# Mutational analysis of a minibinder against a peptidase M15C domain

The target was a peptidase M15C domain-containing protein, and the sequence used may represent one domain of it. Its binding site consisted mostly of loops, with aromatic and aliphatic side chains set among charged ones.

Target sequence: MSFRTAYGNAWSENGWRMCNRDECEIVDGPHMDTAPLRSGAPAIILGDFVRRYDREVAPVISEVWGWSALNAVGDSNHLSGTAVDINAPQWAWGVRTMPATLVDRIEALVAEYEGAVFWGRWWDRPDEMHFQIGWPESDPRLDRIVAKITNPTPAYNPRTDPYVRTGFLQLIPPSRWPQ

Starting minibinder, 67 residues: MTEAELEELHAEFSRRFQDAPTPEALRAEVERAGAQVPGLDEDDFHDLLQAVFPAWQRHRAGEELDF

Modelled complex:
Amino acid sequence: MSFRTAYGNAWSENGWRMCNRDECEIVDGPHMDTAPLRSGAPAIILGDFVRRYDREVAPVISEVWGWSALNAVGDSNHLSGTAVDINAPQWAWGVRTMPATLVDRIEALVAEYEGAVFWGRWWDRPDEMHFQIGWPESDPRLDRIVAKITNPTPAYNPRTDPYVRTGFLQLIPPSRWPQ
Amino acid sequence: MTEAELEELHAEFSRRFQDAPTPEALRAEVERAGAQVPGLDEDDFHDLLQAVFPAWQRHRAGEELDF
């Protein structure tokens, strides 16, 4: 069969076709041997996200959850291989309990994906452990984010940023420049 | 294991372990019970665990489960 349905749905909430485990892969990352991710953009984007989360936000200390054959939510993005739960045992479903400093770090990281990663905390009924692909399967912006990850631009240089006034950052010690 | 069989285990474990006091206790109970299920391989176990945890958390928040 070319397509799967799950709980009567052919498409997950974020607009990705439901998939089987054999359409997913395991990527390198902390505790990610338990997290099948849909091959292609989802595996590349979410794999990069989890690795950076571990380095820049907080240690990933529990198995990461990805694709699953089952979910209590019938259009869950875990059913299409386009979502991860990070440190799920520590963050209760349906509530906001993360410390503000952790929230700030996650917001900063998510912002670097330009909308390609959606944080479950942003739902009205929030899931703070949950991150997913934020655009549907057909969205052409996915290719741009994948290219950014696999062919990273050179490190930001404030001296070449047309947004920064001439000389401003040169007057500020390097330890105070934007990173 | 078939998806229908996993759904039955999901419903059973969610009801059976809904009063686990901590996430660690829940995982331990699921592991212990899962080890006794013939044909439950590692992939099936992780699918089951991913489904049981959110059900448990919803129960702790006072929601009725559909099982």

All structures, and every gain or loss reported here, were computed rather than measured.

In the starting model, binder helix 3 supplied most of the interface, running from target Arg21 past Trp65, Ser68 and Leu70 to Trp93. Helix 1 met target Arg4, Tyr7 and Leu70, while helix 2 reached target Glu63 and Pro89. Each step mutated the best design so far and was compared with it, and mutations were carried forward only where stated.

## Step 1: L6I/D47E

L6I/D47E lowered predicted affinity. Binder Leu6 had rested against target Leu70, while binder Asp47 formed a salt bridge with target Arg21 and a hydrogen bond to Ser68. The variant could not be placed reliably. Glutamate keeps the charge, so its extra length, or the branching of isoleucine near the backbone, may have spoiled the fit.

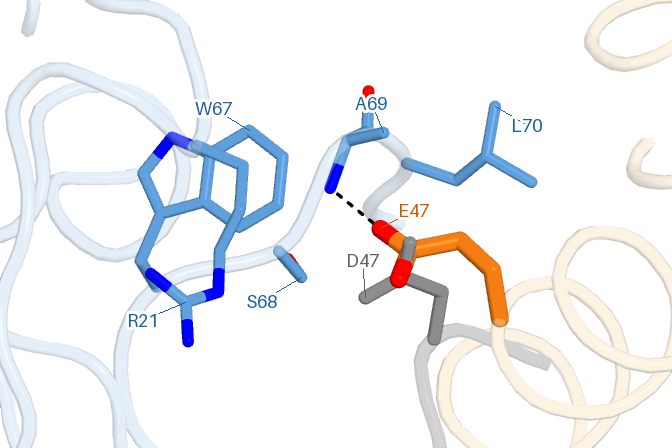
D47E is shown with the old side chain gray, the new one orange, and target residues including Arg21, Ser68 and Ala69 blue. The close-ups each come from a single predicted structure, whose polar contacts are dashed; some don't hold up in repeat predictions, and the text doesn't count them.

## Step 2: R27N/E63P

The R27N/E63P variant was predicted to bind worse. Binder Arg27 in helix 2 had paired with target Glu63, and the binder's own Glu63, in a loop, with target Arg125. Neither replacement can form a salt bridge, and proline also restricts the backbone, but the modelled complex was too uncertain to identify a cause.

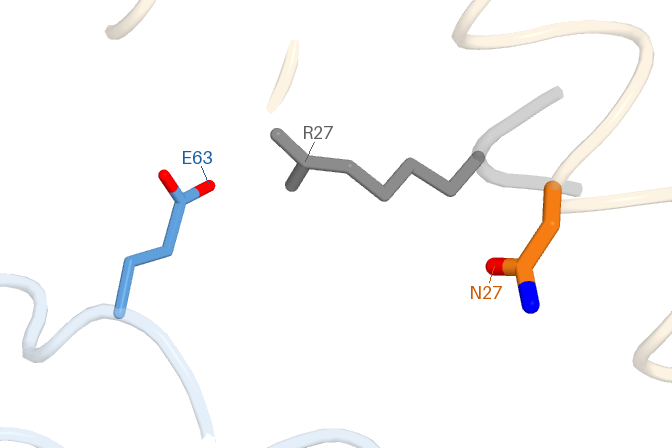
R27N is overlaid on the earlier design's pose beside target Glu63.

## Step 3: D43S/L48F

Predicted affinity was lower with D43S/L48F. In binder helix 3, Asp43 had held target Arg21 through a salt bridge, a backbone hydrogen bond and packing, whereas Leu48 only grazed target Leu70. No dependable binding mode emerged. Losing the charge opposite Arg21 was a plausible cost, as was the bulk of phenylalanine.

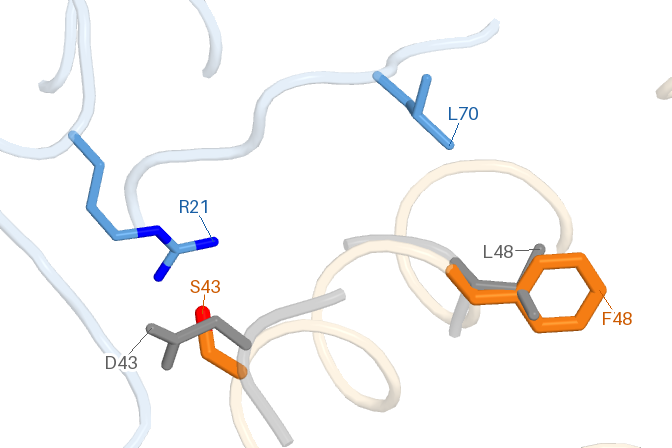
D43S/L48F is overlaid on the earlier pose with target Arg21 and Leu70.

## Step 4: E7Q/R27M

E7Q/R27M raised predicted affinity, and both mutations were carried forward. Binder Gln7 in helix 1 still lay against target Tyr7 and Leu70 but lacked glutamate's hydrogen bond to Tyr7. Binder Met27 gave up the salt bridge to target Glu63 and found no lasting partner.

Elsewhere, binder Asp47 gained a backbone hydrogen bond to target Ser68, and binder Leu48 settled against target Leu70. The benefit may therefore have been indirect, through better seating of helix 3.

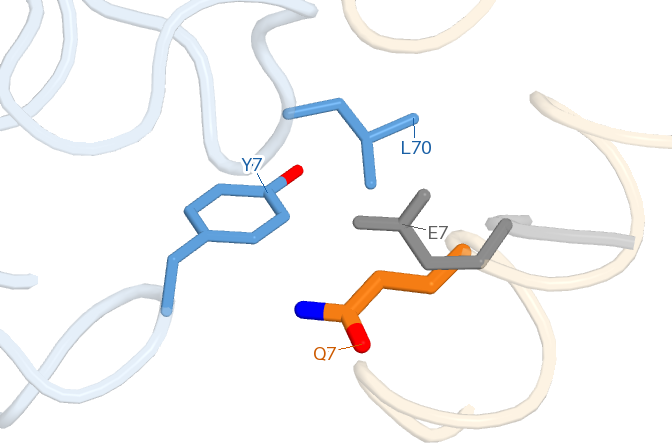
E7Q is shown beside target Tyr7 and Leu70.

## Step 5: Q50T/A51Q

With Q50T/A51Q, predicted affinity was much lower. Binder Gln50, midway along helix 3, had lain against target Trp65 and Ser68 and hydrogen-bonded to the Gly66 backbone. Binder Ala51 had touched target Leu70. The new contacts were unresolved, but threonine may be too short for that bond, and glutamine too large for the alanine's place.

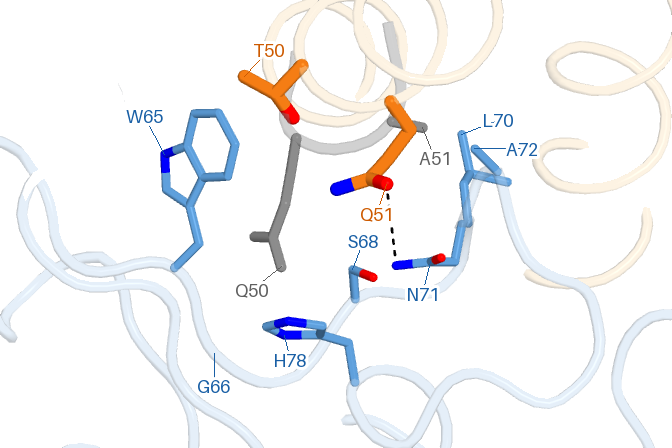
Q50T/A51Q appears among target Trp65, Gly66, Ser68 and Leu70.

## Step 6: Q50R/A51V

Q50R/A51V was predicted to bind far worse. The model gave no trustworthy arrangement to replace the contacts of binder Gln50 and Ala51 with the target's Trp65 to Leu70 loop. Arginine substitutes a longer, charged group for a neutral amide, and valine adds bulk. Together with step 5, this suggested a close fit at one or both positions.

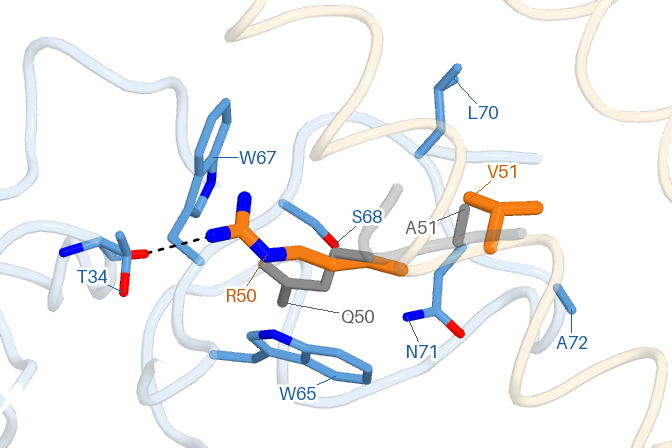
Q50R/A51V is drawn with target Trp65, Ser68 and Leu70.

## Step 7: F53I/Q57M

F53I/Q57M sharply lowered predicted affinity. In binder helix 3, Phe53 had nestled against target Trp65 and Pro89, and Gln57 against target Trp93. The variant's position was uncertain. A flat aromatic ring suits tryptophan and proline surfaces, and isoleucine may cover them poorly, although its effect was not separated from that of Q57M.

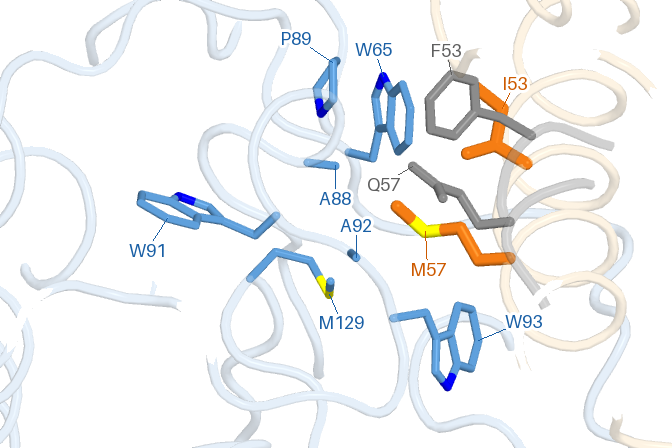
F53I/Q57M is shown near target Trp65, Pro89 and Trp93.

## Step 8: H46L/A51K

Predicted affinity was far lower for H46L/A51K. Binder His46 in helix 3 had hydrogen-bonded to target Glu63, which a leucine side chain cannot do. Lysine put a long, charged chain where binder Ala51 had met hydrophobic target Leu70. Either mismatch could have contributed, though no reliable complex was available to confirm this.

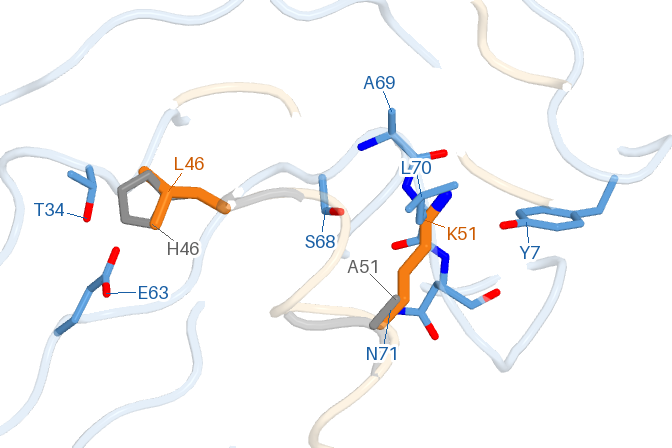
H46L/A51K is superimposed on the earlier pose near target Thr34, Glu63 and Leu70.

## Step 9: H46Y/Q57D

The H46Y/Q57D design was predicted to bind much worse. Its docking was ill defined, leaving no clear successor to the contacts of binder His46 with target Glu63 and binder Gln57 with target Trp93. Tyrosine may be too long to reproduce histidine's hydrogen bond, and a short, charged aspartate is probably a poor partner for a tryptophan ring.

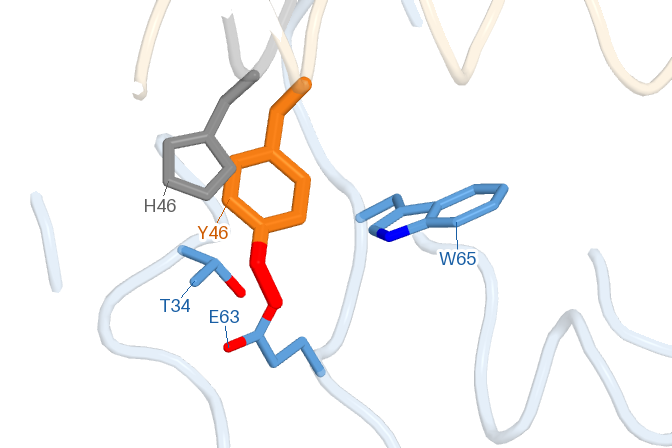
H46Y appears beside target Thr34, Glu63 and Trp65.

## Step 10: D47L/R58D

D47L/R58D gave much lower predicted affinity. Binder Asp47 had linked target Arg21, Ser68 and Ala69, while binder Arg58, further along helix 3, sat near the like-charged target Arg125. The variant found no well-defined orientation. Any relief of repulsion by Asp58 was apparently outweighed, perhaps because Leu47 could not pair with target Arg21.

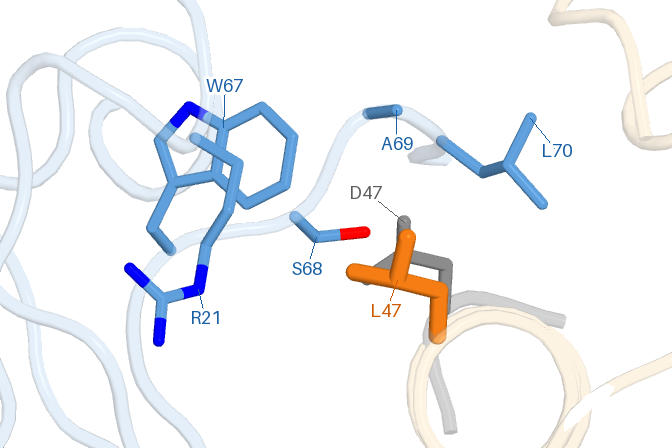
D47L is drawn with target Arg21, Ser68 and Ala69.

## Step 11: E3I/Q57Y

After E3I/Q57Y, predicted affinity was far lower. Isoleucine removed the charge through which binder Glu3 in helix 1 had paired with target Arg4. Tyrosine introduced a large ring where binder Gln57 had met target Trp93. Lost attraction and crowding were both possible explanations, as the new interface could not be established.

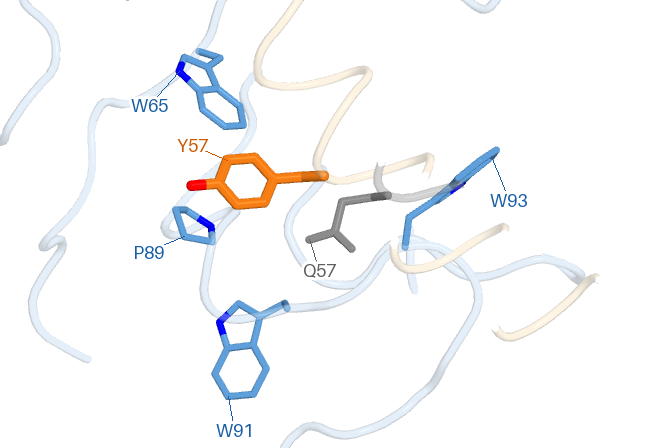
Q57Y is shown near target Pro89, Trp91 and Trp93.

## Step 12: L48V/P54M

With L48V/P54M, predicted affinity was much higher, and this became the best design so far. Binder Val48 maintained leucine's contact with target Leu70. Binder Pro54 had leaned on target Trp93, whereas Met54 only brushed target Asn71, Ala72, Trp93 and Asp127. These contacts did not explain so large a gain.

Proline lacks the backbone hydrogen needed for regular helical bonding, so replacing it may have steadied helix 3, although L48V could also have contributed. The wider interface shifted too. Binder Gln7 gained a hydrogen bond to target Tyr7, and binder Pro23 and Met27 came against target Pro89 and Trp65, respectively. Binder His10 lost contact with target Ala72, and binder Asp47 lost its bond to the target Ala69 backbone.

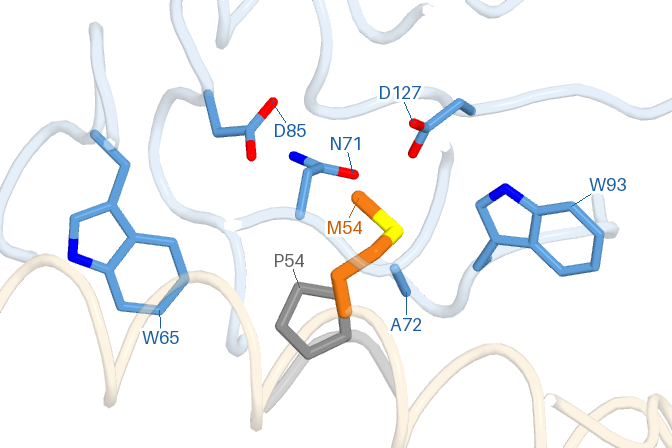
P54M appears among target Asn71, Ala72, Trp93 and Asp127.

## Step 13: Q7R/M54E

Q7R/M54E was predicted to bind better, and both mutations were retained. Binder Arg7 stayed against target Tyr7 and Leu70 without glutamine's hydrogen bond. Binder Glu54 replaced methionine's glancing contacts with a hydrogen bond to target Asn71, although it lay near the negative charge of target Asp85. The new bond may have outweighed that repulsion, but neither mutation was tested alone.

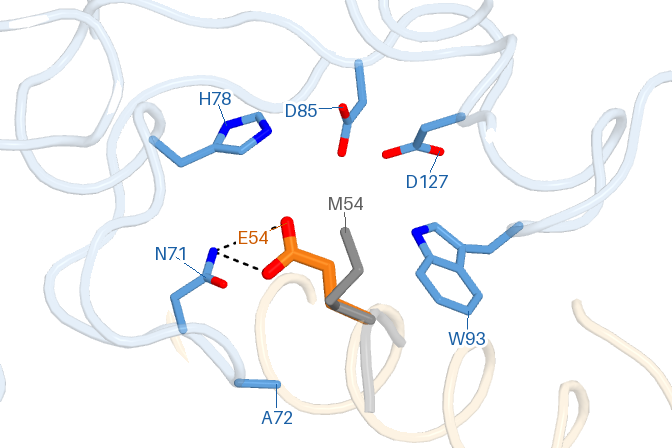
M54E is drawn with target Asn71, Asp85 and Trp93.

## Step 14: L49M/R58P

L49M/R58P lowered predicted affinity greatly. In binder helix 3, Met49 only skimmed target Trp65, where leucine had packed. Binder Pro58 kept arginine's contact with target Trp93 but not with Val73. Binder Met27 also left target Trp65, and binder Ala61 lost its contacts with target Trp93 and Arg125. Proline may have distorted the end of the helix, compounding looser packing around Trp65.

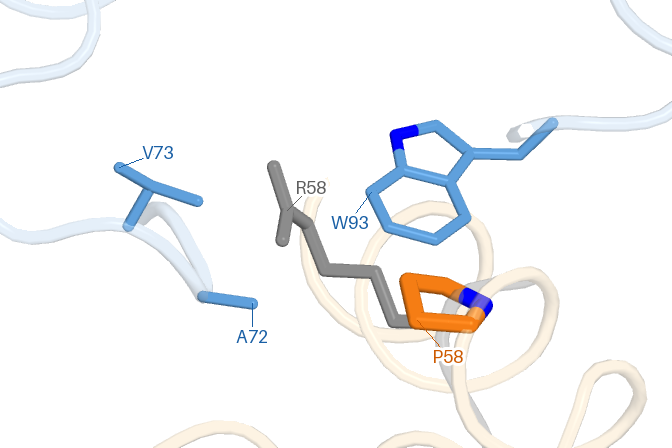
R58P is shown beside target Ala72, Val73 and Trp93.

## Step 15: E3Y/L49F

Predicted affinity was lower for E3Y/L49F. Binder Tyr3 traded the salt bridge with target Arg4 for contact with Leu70. Binder Phe49 still met target Trp65, but binder Met27 no longer did. The new nonpolar contact may not have repaid the lost charge pair, or the larger ring at position 49 may have displaced Met27.

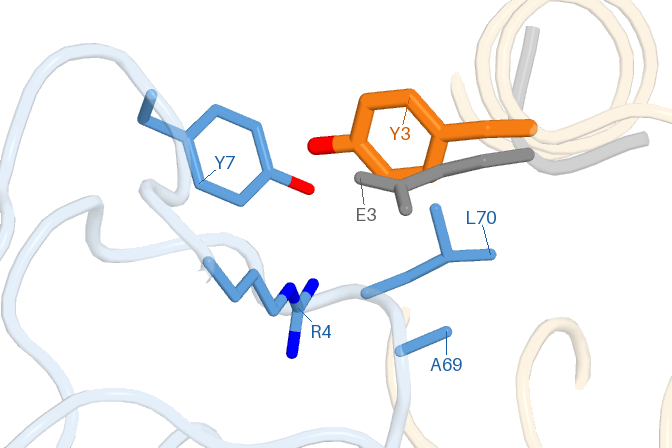
E3Y appears with target Arg4, Tyr7 and Leu70.

## Step 16: A51V/R58L

The A51V/R58L variant was predicted to bind far worse. Binder Val51 remained against target Leu70, and binder Leu58 retained target Trp93 but lost Val73. Binder His10 gained contact with target Leu70, while binder Leu6 and Arg7 parted from target Leu70 and Tyr7, respectively. The salt bridge from binder Asp47 to target Arg21 also disappeared. Extra bulk at position 51 may have shifted the binder, with R58L possibly adding to the loss.

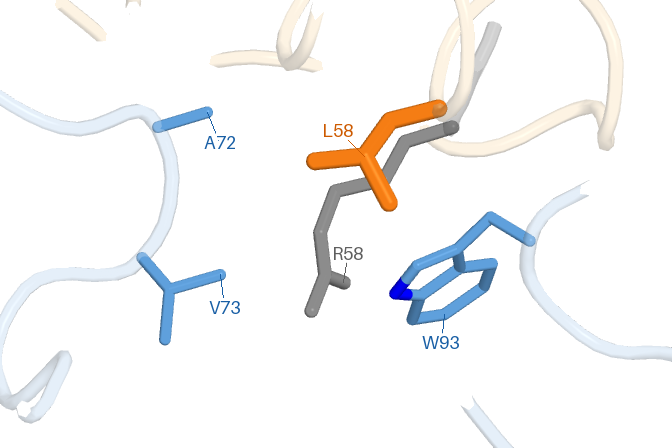
R58L is drawn near target Ala72, Val73 and Trp93.

## Step 17: L6F/D43E

L6F/D43E led to much lower predicted affinity. Binder Leu6 had fitted against target Leu70, and binder Asp43 against target Arg21, but the variant's placement was unreliable. Both mutations enlarged a side chain while preserving its general character, suggesting that size mattered at one or both sites.

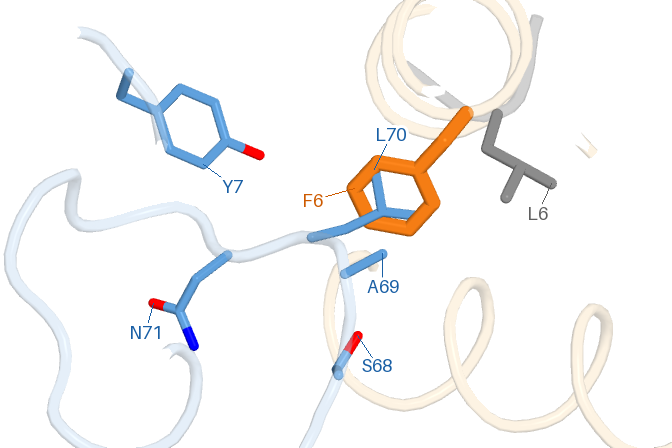
L6F is laid onto the earlier pose near target Tyr7 and Leu70.

## Step 18: A61E/E63R

A61E/E63R was predicted to bind worse. Binder Ala61, late in helix 3, had touched target Trp93 and made a backbone hydrogen bond to Arg125. Glu61 exchanged these for a salt bridge with that arginine. In the binder's following loop, Arg63 lost the contact that glutamate had made with target Trp93. The new charge pair apparently did not compensate for uncovering the tryptophan.

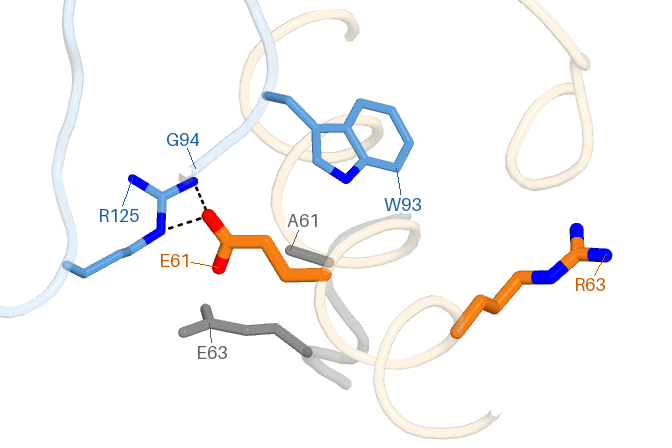
A61E/E63R is shown with target Trp93, Gly94 and Arg125.

## E7R/R27M/L48V/P54E and the target's preferences

The best design overall came from step 13 and was predicted to bind far better than the starting minibinder. Its net mutations, accumulated in steps 4, 12 and 13, were E7R/R27M/L48V/P54E.

Final sequence: MTEAELRELHAEFSRRFQDAPTPEALMAEVERAGAQVPGLDEDDFHDVLQAVFEAWQRHRAGEELDF

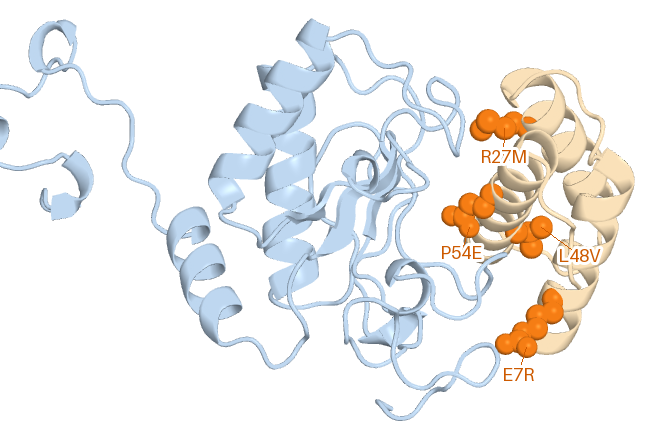
The final complex shows the target in pale blue and the binder in pale orange, with side chains that differ from the start as orange spheres.

The predictions favored a binder whose helix 3 closely followed the target's loops, although paired mutations left each residue's role an inference. Short acidic side chains at binder positions 43 and 47 suited target Arg21. Binder His46, Gln50, Glu54 and Gln57 supplied polar groups for hydrogen bonds to target Glu63, the Gly66 backbone, Asn71 and the Trp91 backbone, respectively.

The favored packing surrounded target Trp65 with hydrophobic binder Met27, Leu49 and aromatic Phe53. Target Leu70 was met by aliphatic binder Leu6 and Val48, a small Ala51 and the long chain of Arg7. Binder Gln57, Arg58, Ala61 and Glu63 covered target Trp93, and acidic binder Glu3 paired with target Arg4.

On the binder, the predictions argued against proline at positions 54 or 58, enlarging Ala51, lengthening or neutralizing Asp43 and Asp47, and replacing His46, Leu49, Gln50, Phe53 or Gln57 with the alternatives tried. They also favored keeping target Trp93 covered over gaining a salt bridge beside it.